Scientist: What surface of the target does the binder cover?

Colleague: The target is a HEAT repeat protein from Micromonosporaceae, possibly one domain of it. The binder, a 65-residue minibinder, covers a patch of helices and loops where acidic side chains lie among aromatic ones. Structures and outcomes here are computed rather than measured, with each effect reflecting how a model rates the interface.

Scientist: The target sequence is MPRPDPPPSALAAATSPDWATRAQAAQQLAPWADRDDIAAILSELVLDTGDTFVTESACVALLERGDVHGIRLIARAIVKLDYLVARVAANAEYPVYSSHIDHIYEAVSRHLLPNGPVHEVLNTCNTLSQDPDTDTAAGAAELLQWVRPWA

The starting binder is MKFKKFMEFVQKLIKSGFSKESIKELIEFLNSLSPDERIYYTSFLLWLFFGIDFGEEVKELTRYR

Co-folded model of the target and the binder:
Amino acid sequence: MPRPDPPPSALAAATSPDWATRAQAAQQLAPWADRDDIAAILSELVLDTGDTFVTESACVALLERGDVHGIRLIARAIVKLDYLVARVAANAEYPVYSSHIDHIYEAVSRHLLPNGPVHEVLNTCNTLSQDPDTDTAAGAAELLQWVRPWA
Amino acid sequence: MKFKKFMEFVQKLIKSGFSKESIKELIEFLNSLSPDERIYYTSFLLWLFFGIDFGEEVKELTRYR
């Protein structure tokens, strides 16, 4: 059965100057995270430099999918943020990206606690840690460290 | 990484069975935060242990913009 395309309004909302509109776009687009073009948009929303509410909302929506596609995007975002934080530290720039990682951690924590799908997420991260894409594998390994204490 | 550190204290609290030492450490950490952060992190504890949801409004307390 053909799945409808994402609403054009959600695609336009993803680049809105309004943070609340961008956060809503992440929620509306998360069901299409398995499409490469939408995955790219969602990755930018996780990395939103304008507002950490957008970052957190995008991660919540990706986790609520309940599958590998959301977790893969979060894993890749963590690695990109680790790189950006290291580059900012090396250049004495404004440290905005370290706040983003903490908000991703918070979203993961709220998804797992108090009675969330800890073992399902752990198993997905174990699988992704063997992914041929090195960024996916590295991000999944970091997520494993975050999730394992709650198993 | 303040929230991650906070959760490390929460993990210790749970694993120790709410020992006096782990409670004191968590309180000391909370007291080191700004008033807005303290309110938000406390609201997270109330949600986690008692199921009390303070809604989206409290997220404003730690939002970076």

The first candidate changes F to L at position 3, in the binder's first helix, and L to F at position 48, in its third. How does it fare?

Colleague: It scores far below the starting design. Binder F3 lies against target Y105 and E106, with a backbone hydrogen bond to D102, while binder L48 rests on target L113 and P114. The candidate has no reliable pose, and either the lost ring or the added bulk could be responsible.

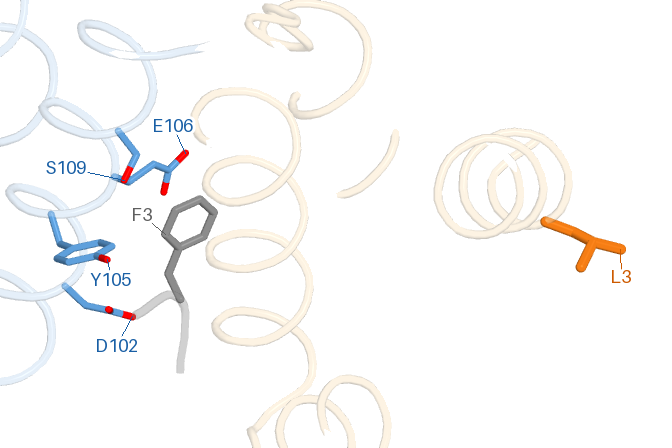
F to L at position 3, overlaid on the earlier pose near target D102, Y105, E106 and S109, with the old side chain gray, the new one orange and target residues blue. These views use one predicted model apiece and draw its polar contacts as dashes; the description keeps to bonds found in a majority of the models.

Scientist: What about K to H at position 2, with R to A at position 63 in the fourth helix?

Colleague: The pair is predicted to destabilize the complex severely. Binder K2 makes a backbone hydrogen bond to target D102. Binder R63 forms a salt bridge with target D51 and lies against W19 and F53. Alanine offers neither that charge nor that reach, but the model cannot place this candidate, and the two effects can't be separated.

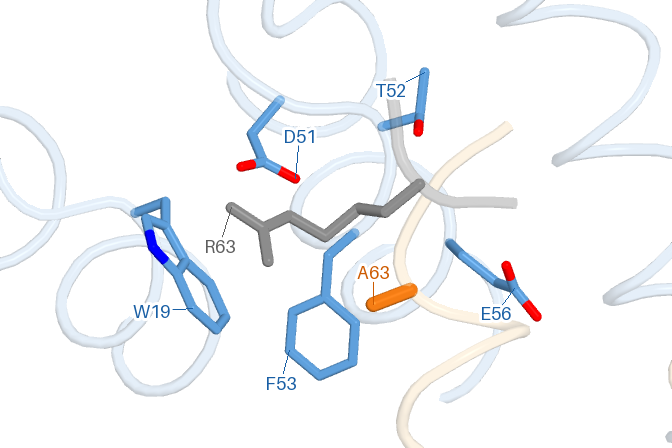
R to A at position 63, overlaid on the earlier pose near target W19, D51, T52, F53 and E56.

Scientist: And Q to D at position 11, in the first helix?

Colleague: It underperforms badly in silico. Binder Q11 rests on target P149 and W150, and with aspartate no dependable pose emerges. A short, charged side chain probably suits those largely nonpolar rings poorly.

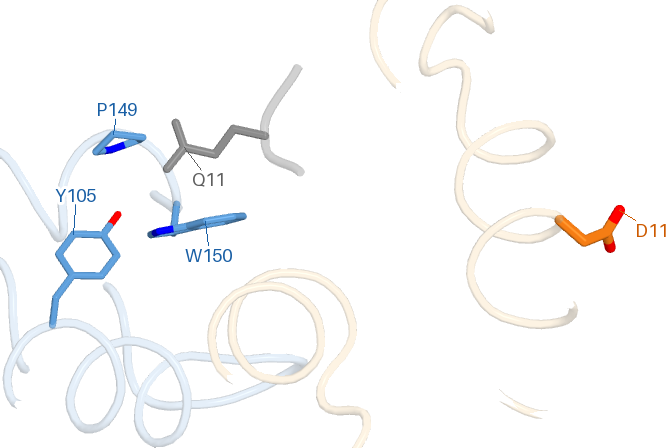
Q to D at position 11, overlaid on the earlier pose near target Y105, P149 and W150.

Scientist: Next come E to A at position 60 and Y to H at position 64, both in the fourth helix.

Colleague: They are predicted to be tolerated, with no real change, so the starting design remains the running best. Binder E60 only grazes target W19, and alanine makes no lasting contact. Binder H64 keeps the tyrosine's backbone hydrogen bonds and packing with target T52 but loses V96. Backbone bonds may leave some freedom in the side chain here.

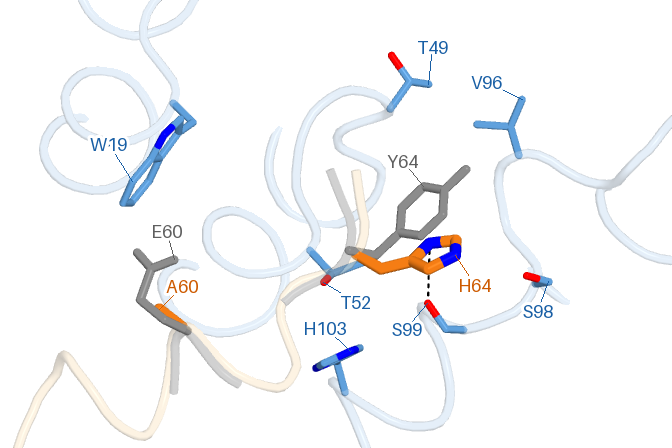
Y to H at position 64 and E to A at position 60, with target residues including W19, T52 and V96.

Scientist: How does F to I at position 3 do?

Colleague: It is predicted to be highly damaging, and leaves the binder's placement uncertain. Isoleucine is hydrophobic too, but branched rather than flat. I infer that the ring matters against target Y105 and E106, which also fits the leucine candidate.

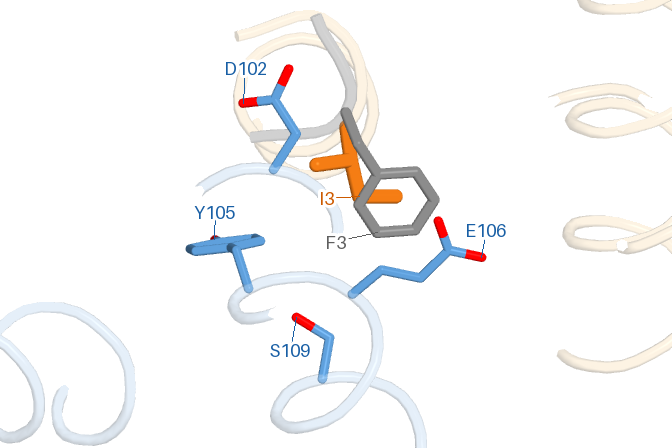
F to I at position 3, with target D102, Y105, E106 and S109.

Scientist: What happens with E to N at position 56 and T to R at position 62, in the fourth helix?

Colleague: This candidate outperforms the starting design in silico and becomes the running best, so both replacements carry forward. Binder E56 only brushes target F53, and asparagine has no stable contact. Binder T62 makes a backbone hydrogen bond to target H103, whereas arginine lies against H103 and forms salt bridges with D102 and E106. Nearby, binder Y64 gains target F53 and H103, while binder R63 loses W19 and D51. A long cation meeting two acids plausibly explains the gain, though the replacement at 56 may contribute.

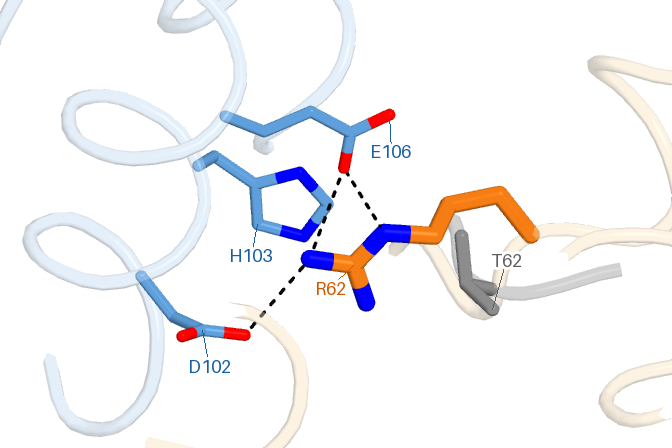
T to R at position 62, with target D102, H103 and E106.

Scientist: On that background, what about Q to A at position 11 with T to L at position 42, in the third helix?

Colleague: It scores below the running best. Binder A11 still touches target W150 but no longer reaches P149. Neither residue at 42 holds a contact with the target. Reduced packing at 11 could explain the drop, but so could an effect of leucine within the binder.

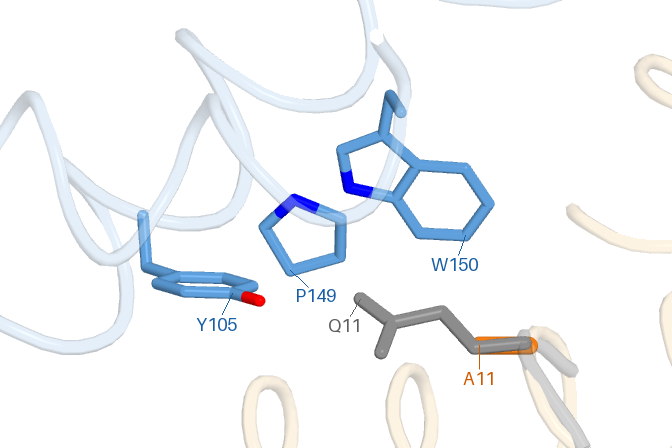
Q to A at position 11, with target Y105, P149 and W150.

Scientist: And K to H at position 2 by itself?

Colleague: That is predicted to destabilize the complex greatly, with no trustworthy pose. Binder K2 bonds to target D102 through its backbone, which histidine could also do, so the contacts don't explain it. Perhaps lysine's charge helps near that acid.

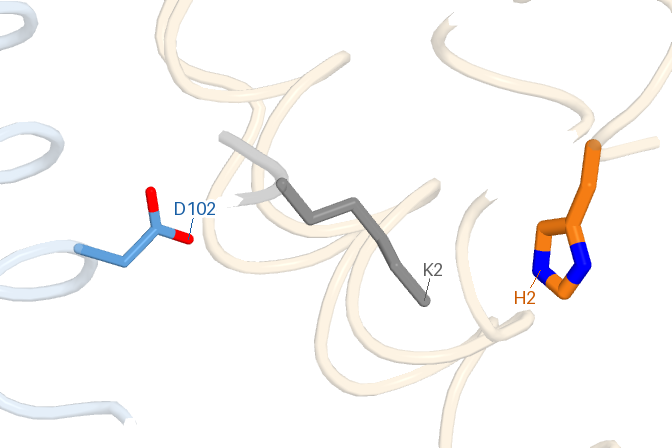
K to H at position 2, overlaid on the earlier pose near target D102.

Scientist: What does F to R at position 44, in the third helix, do?

Colleague: The candidate falls far below the running best. Binder F44 lies against target R110, and an aromatic ring is a good partner for arginine. A second arginine removes the ring and may add repulsion, though the pose is too uncertain to show that.

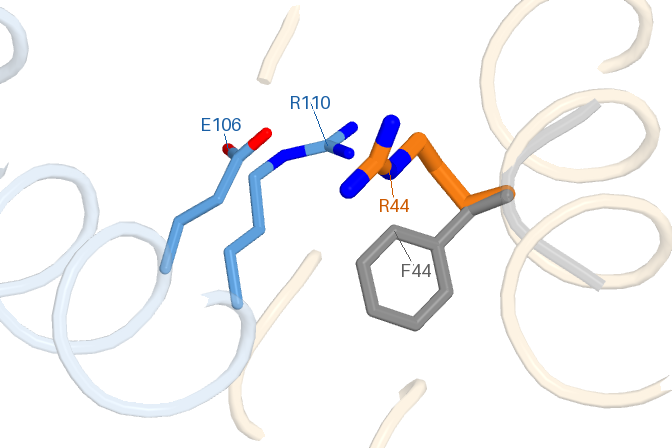
F to R at position 44, overlaid on the earlier pose near target E106 and R110.

Scientist: Suppose F to I at position 3 comes with R to K at position 62?

Colleague: The combination underperforms heavily in silico and has no settled pose. It removes the ring beside target E106 and alters the side chain bridging target D102 and E106. Isoleucine at 3 is already very damaging alone in the starting design, so this says little about lysine at 62.

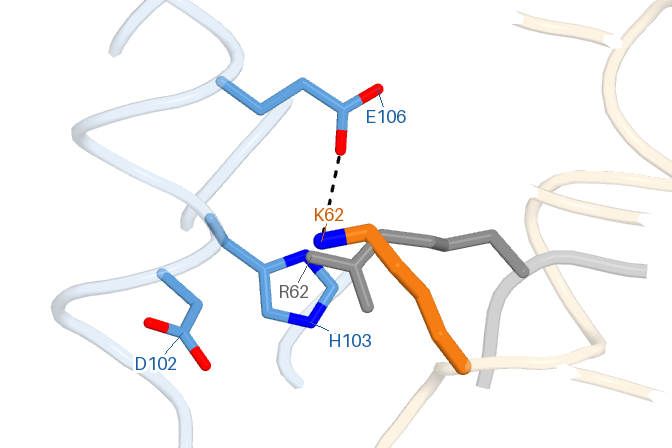
R to K at position 62, with target D102, H103 and E106.

Scientist: And R to Y at position 62 alone?

Colleague: It is predicted to be damaging. Tyrosine gives up the salt bridges to target D102 and E106 and the packing on H103, keeping no lasting contact. Binder R63 recovers target W19 and its salt bridge with D51, apparently without making up the loss. That supports a role for arginine's charge at 62.

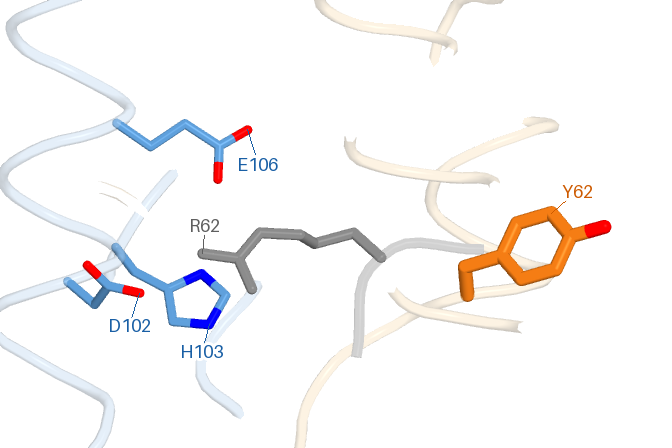
R to Y at position 62, with target D102, H103 and E106.

Scientist: What about K to Y at position 59, in the fourth helix?

Colleague: It scores far below the running best, and the model finds no convincing placement. Binder K59 forms a salt bridge with target E56 in the starting design, but only skims target F53 in the running best. So slight a contact doesn't account for so large a drop.

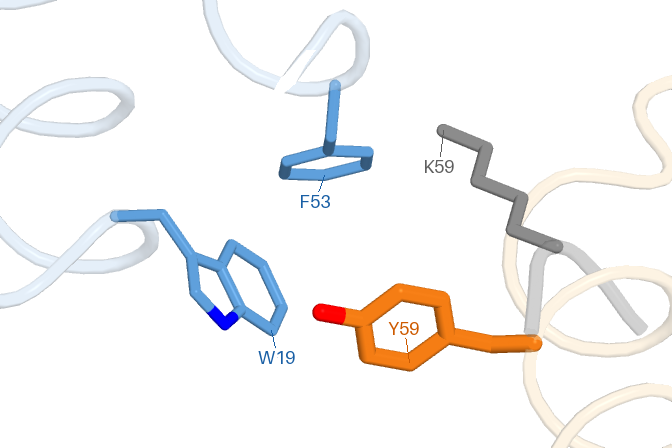
K to Y at position 59, overlaid on the earlier pose near target W19 and F53.

Scientist: How does K to T at position 2 compare?

Colleague: A large destabilization is predicted, again without a reliable pose. Like histidine, threonine keeps the backbone that bonds to target D102 but lacks lysine's long, positively charged side chain. That shared loss is a possible cause.

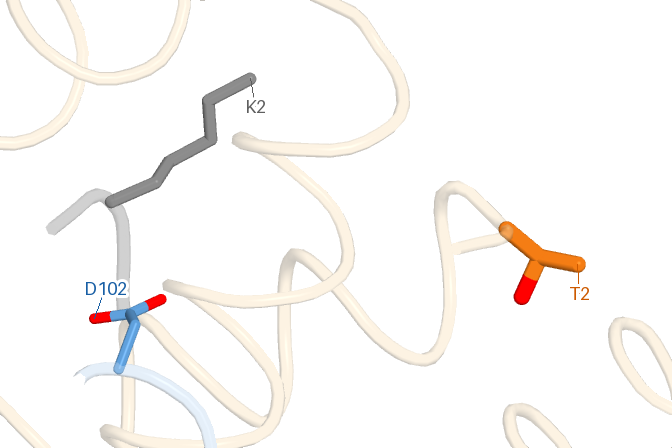
K to T at position 2, overlaid on the earlier pose near target D102.

Scientist: And Q to I at position 11?

Colleague: It scores about level with the running best and isn't carried forward. Isoleucine covers target P149 and W150 as glutamine does, while binder R65 gains hydrogen bonds to target D51 and S98. An uncharged side chain large enough to reach both rings seems sufficient at 11.

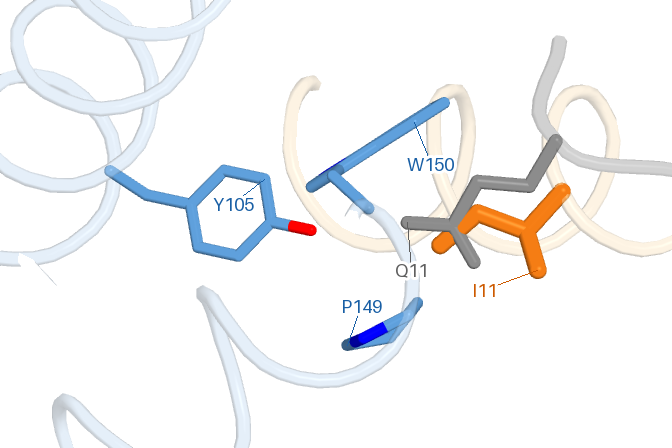
Q to I at position 11, with target Y105, P149 and W150.

Scientist: What about R to F at position 65, in the binder's terminal loop?

Colleague: It is predicted to be advantageous and joins the running best. Binder R65 brushes a stretch of the target including D51, T52 and S99, and phenylalanine only grazes S99 and H103. Binder R63 regains target W19 and its packing and salt bridge with D51, while binder Y64 loses packing on target T52, F53 and H103. The benefit may be indirect, with R63 re-engaging while R62 keeps its salt bridges.

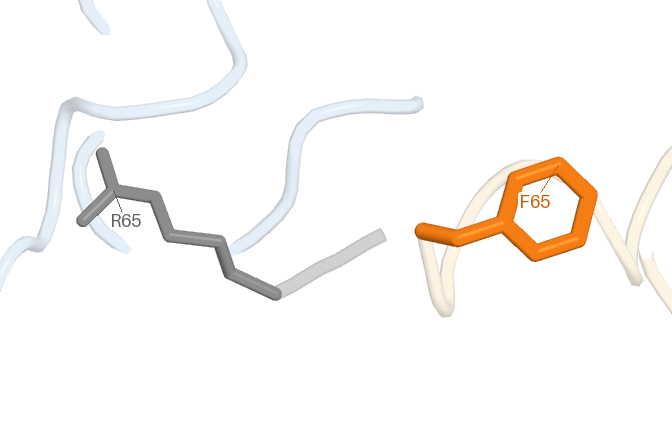
R to F at position 65, with the old binder overlaid on the new pose and no target residue near enough to draw.

Scientist: From there, how do F to E at position 44 and R to K at position 63 fare?

Colleague: Together they underperform by a wide margin in silico, and the pose is unresolved. Glutamate could in principle pair with target R110, but it removes the ring lying there. Lysine keeps the charge that suits target D51 but lacks arginine's flat end for packing near W19 and F53. Either could be the cause.

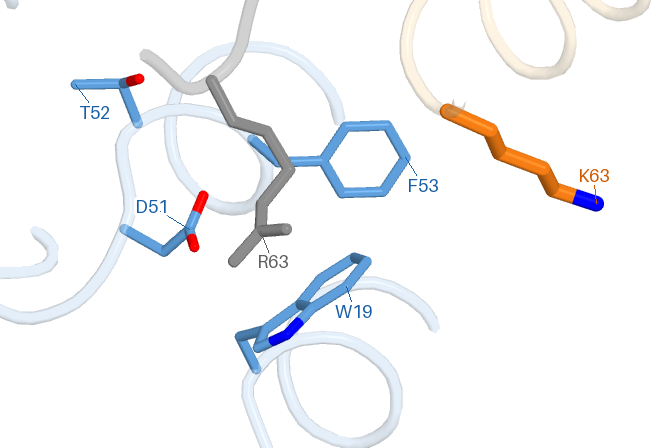
R to K at position 63, overlaid on the earlier pose near target W19, D51, T52 and F53.

Scientist: And Q to K at position 11 with R to T at position 62?

Colleague: That pair is predicted to be very damaging. Binder K11 still rests on target P149 and W150 but loses the hydrogen bond glutamine now makes to the backbone of P149. Binder T62 keeps target H103 but loses both salt bridges, to D102 and E106. That loss fits the tyrosine result, though the new charge at 11 may also hurt.

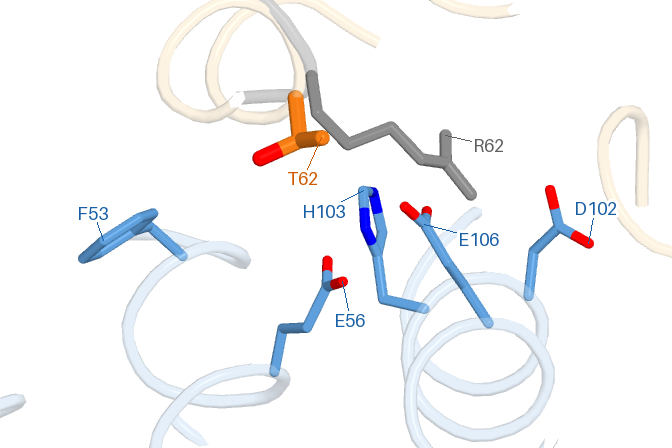
R to T at position 62, with target residues including D102, H103 and E106.

Scientist: What about Q to E at position 11 with F to D at position 44?

Colleague: It scores far below the running best and cannot be placed with confidence. One acid replaces the glutamine beside target P149 and W150, and the other replaces the ring on target R110. Both changes echo earlier losses, but their shares are unknown.

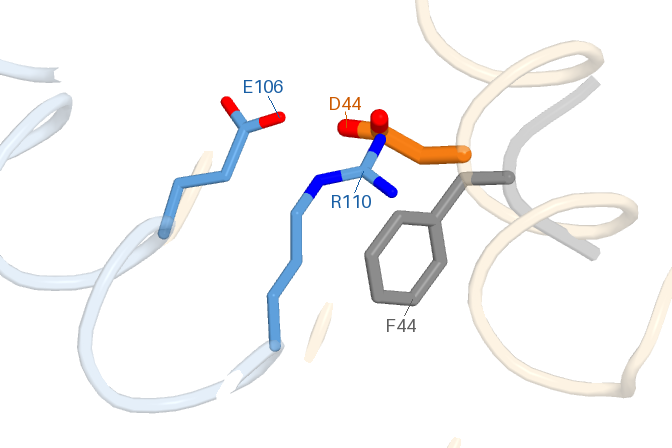
F to D at position 44, overlaid on the earlier pose near target E106 and R110.

Scientist: Which design comes out best overall?

Colleague: The one carrying E to N at position 56, T to R at position 62 and R to F at position 65. It scores far above the start, with a confidently predicted interface.

Its sequence is MKFKKFMEFVQKLIKSGFSKESIKELIEFLNSLSPDERIYYTSFLLWLFFGIDFGNEVKELRRYF

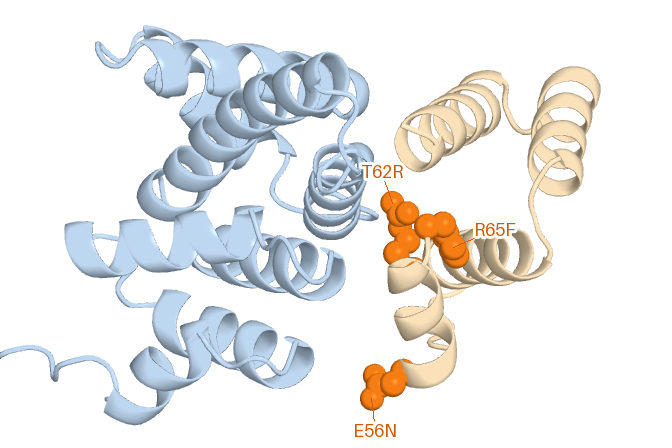
The final complex, with the target pale blue, the binder pale orange and the side chains that differ from the start as orange spheres.

Scientist: So what does this target want from a binder?

Colleague: The predictions favor arginine at binder position 62, bridging target D102 and E106, and probably at 63, beside target D51, W19 and F53. They favor phenylalanine at 3 against target Y105 and E106, and at 44 against target R110. Position 11 suits an uncharged side chain that reaches target P149 and W150, and phenylalanine is preferred to arginine at 65. Binder M1, K4, M7, Y40, W47 and L48 complete the modelled interface, though none is tested alone.

The predictions argue against charges at 11 or 44, aliphatic replacements at 3 and uncharged ones at 62. They also favor keeping the lysines at 2 and 59, which appear to matter more than their contacts suggest.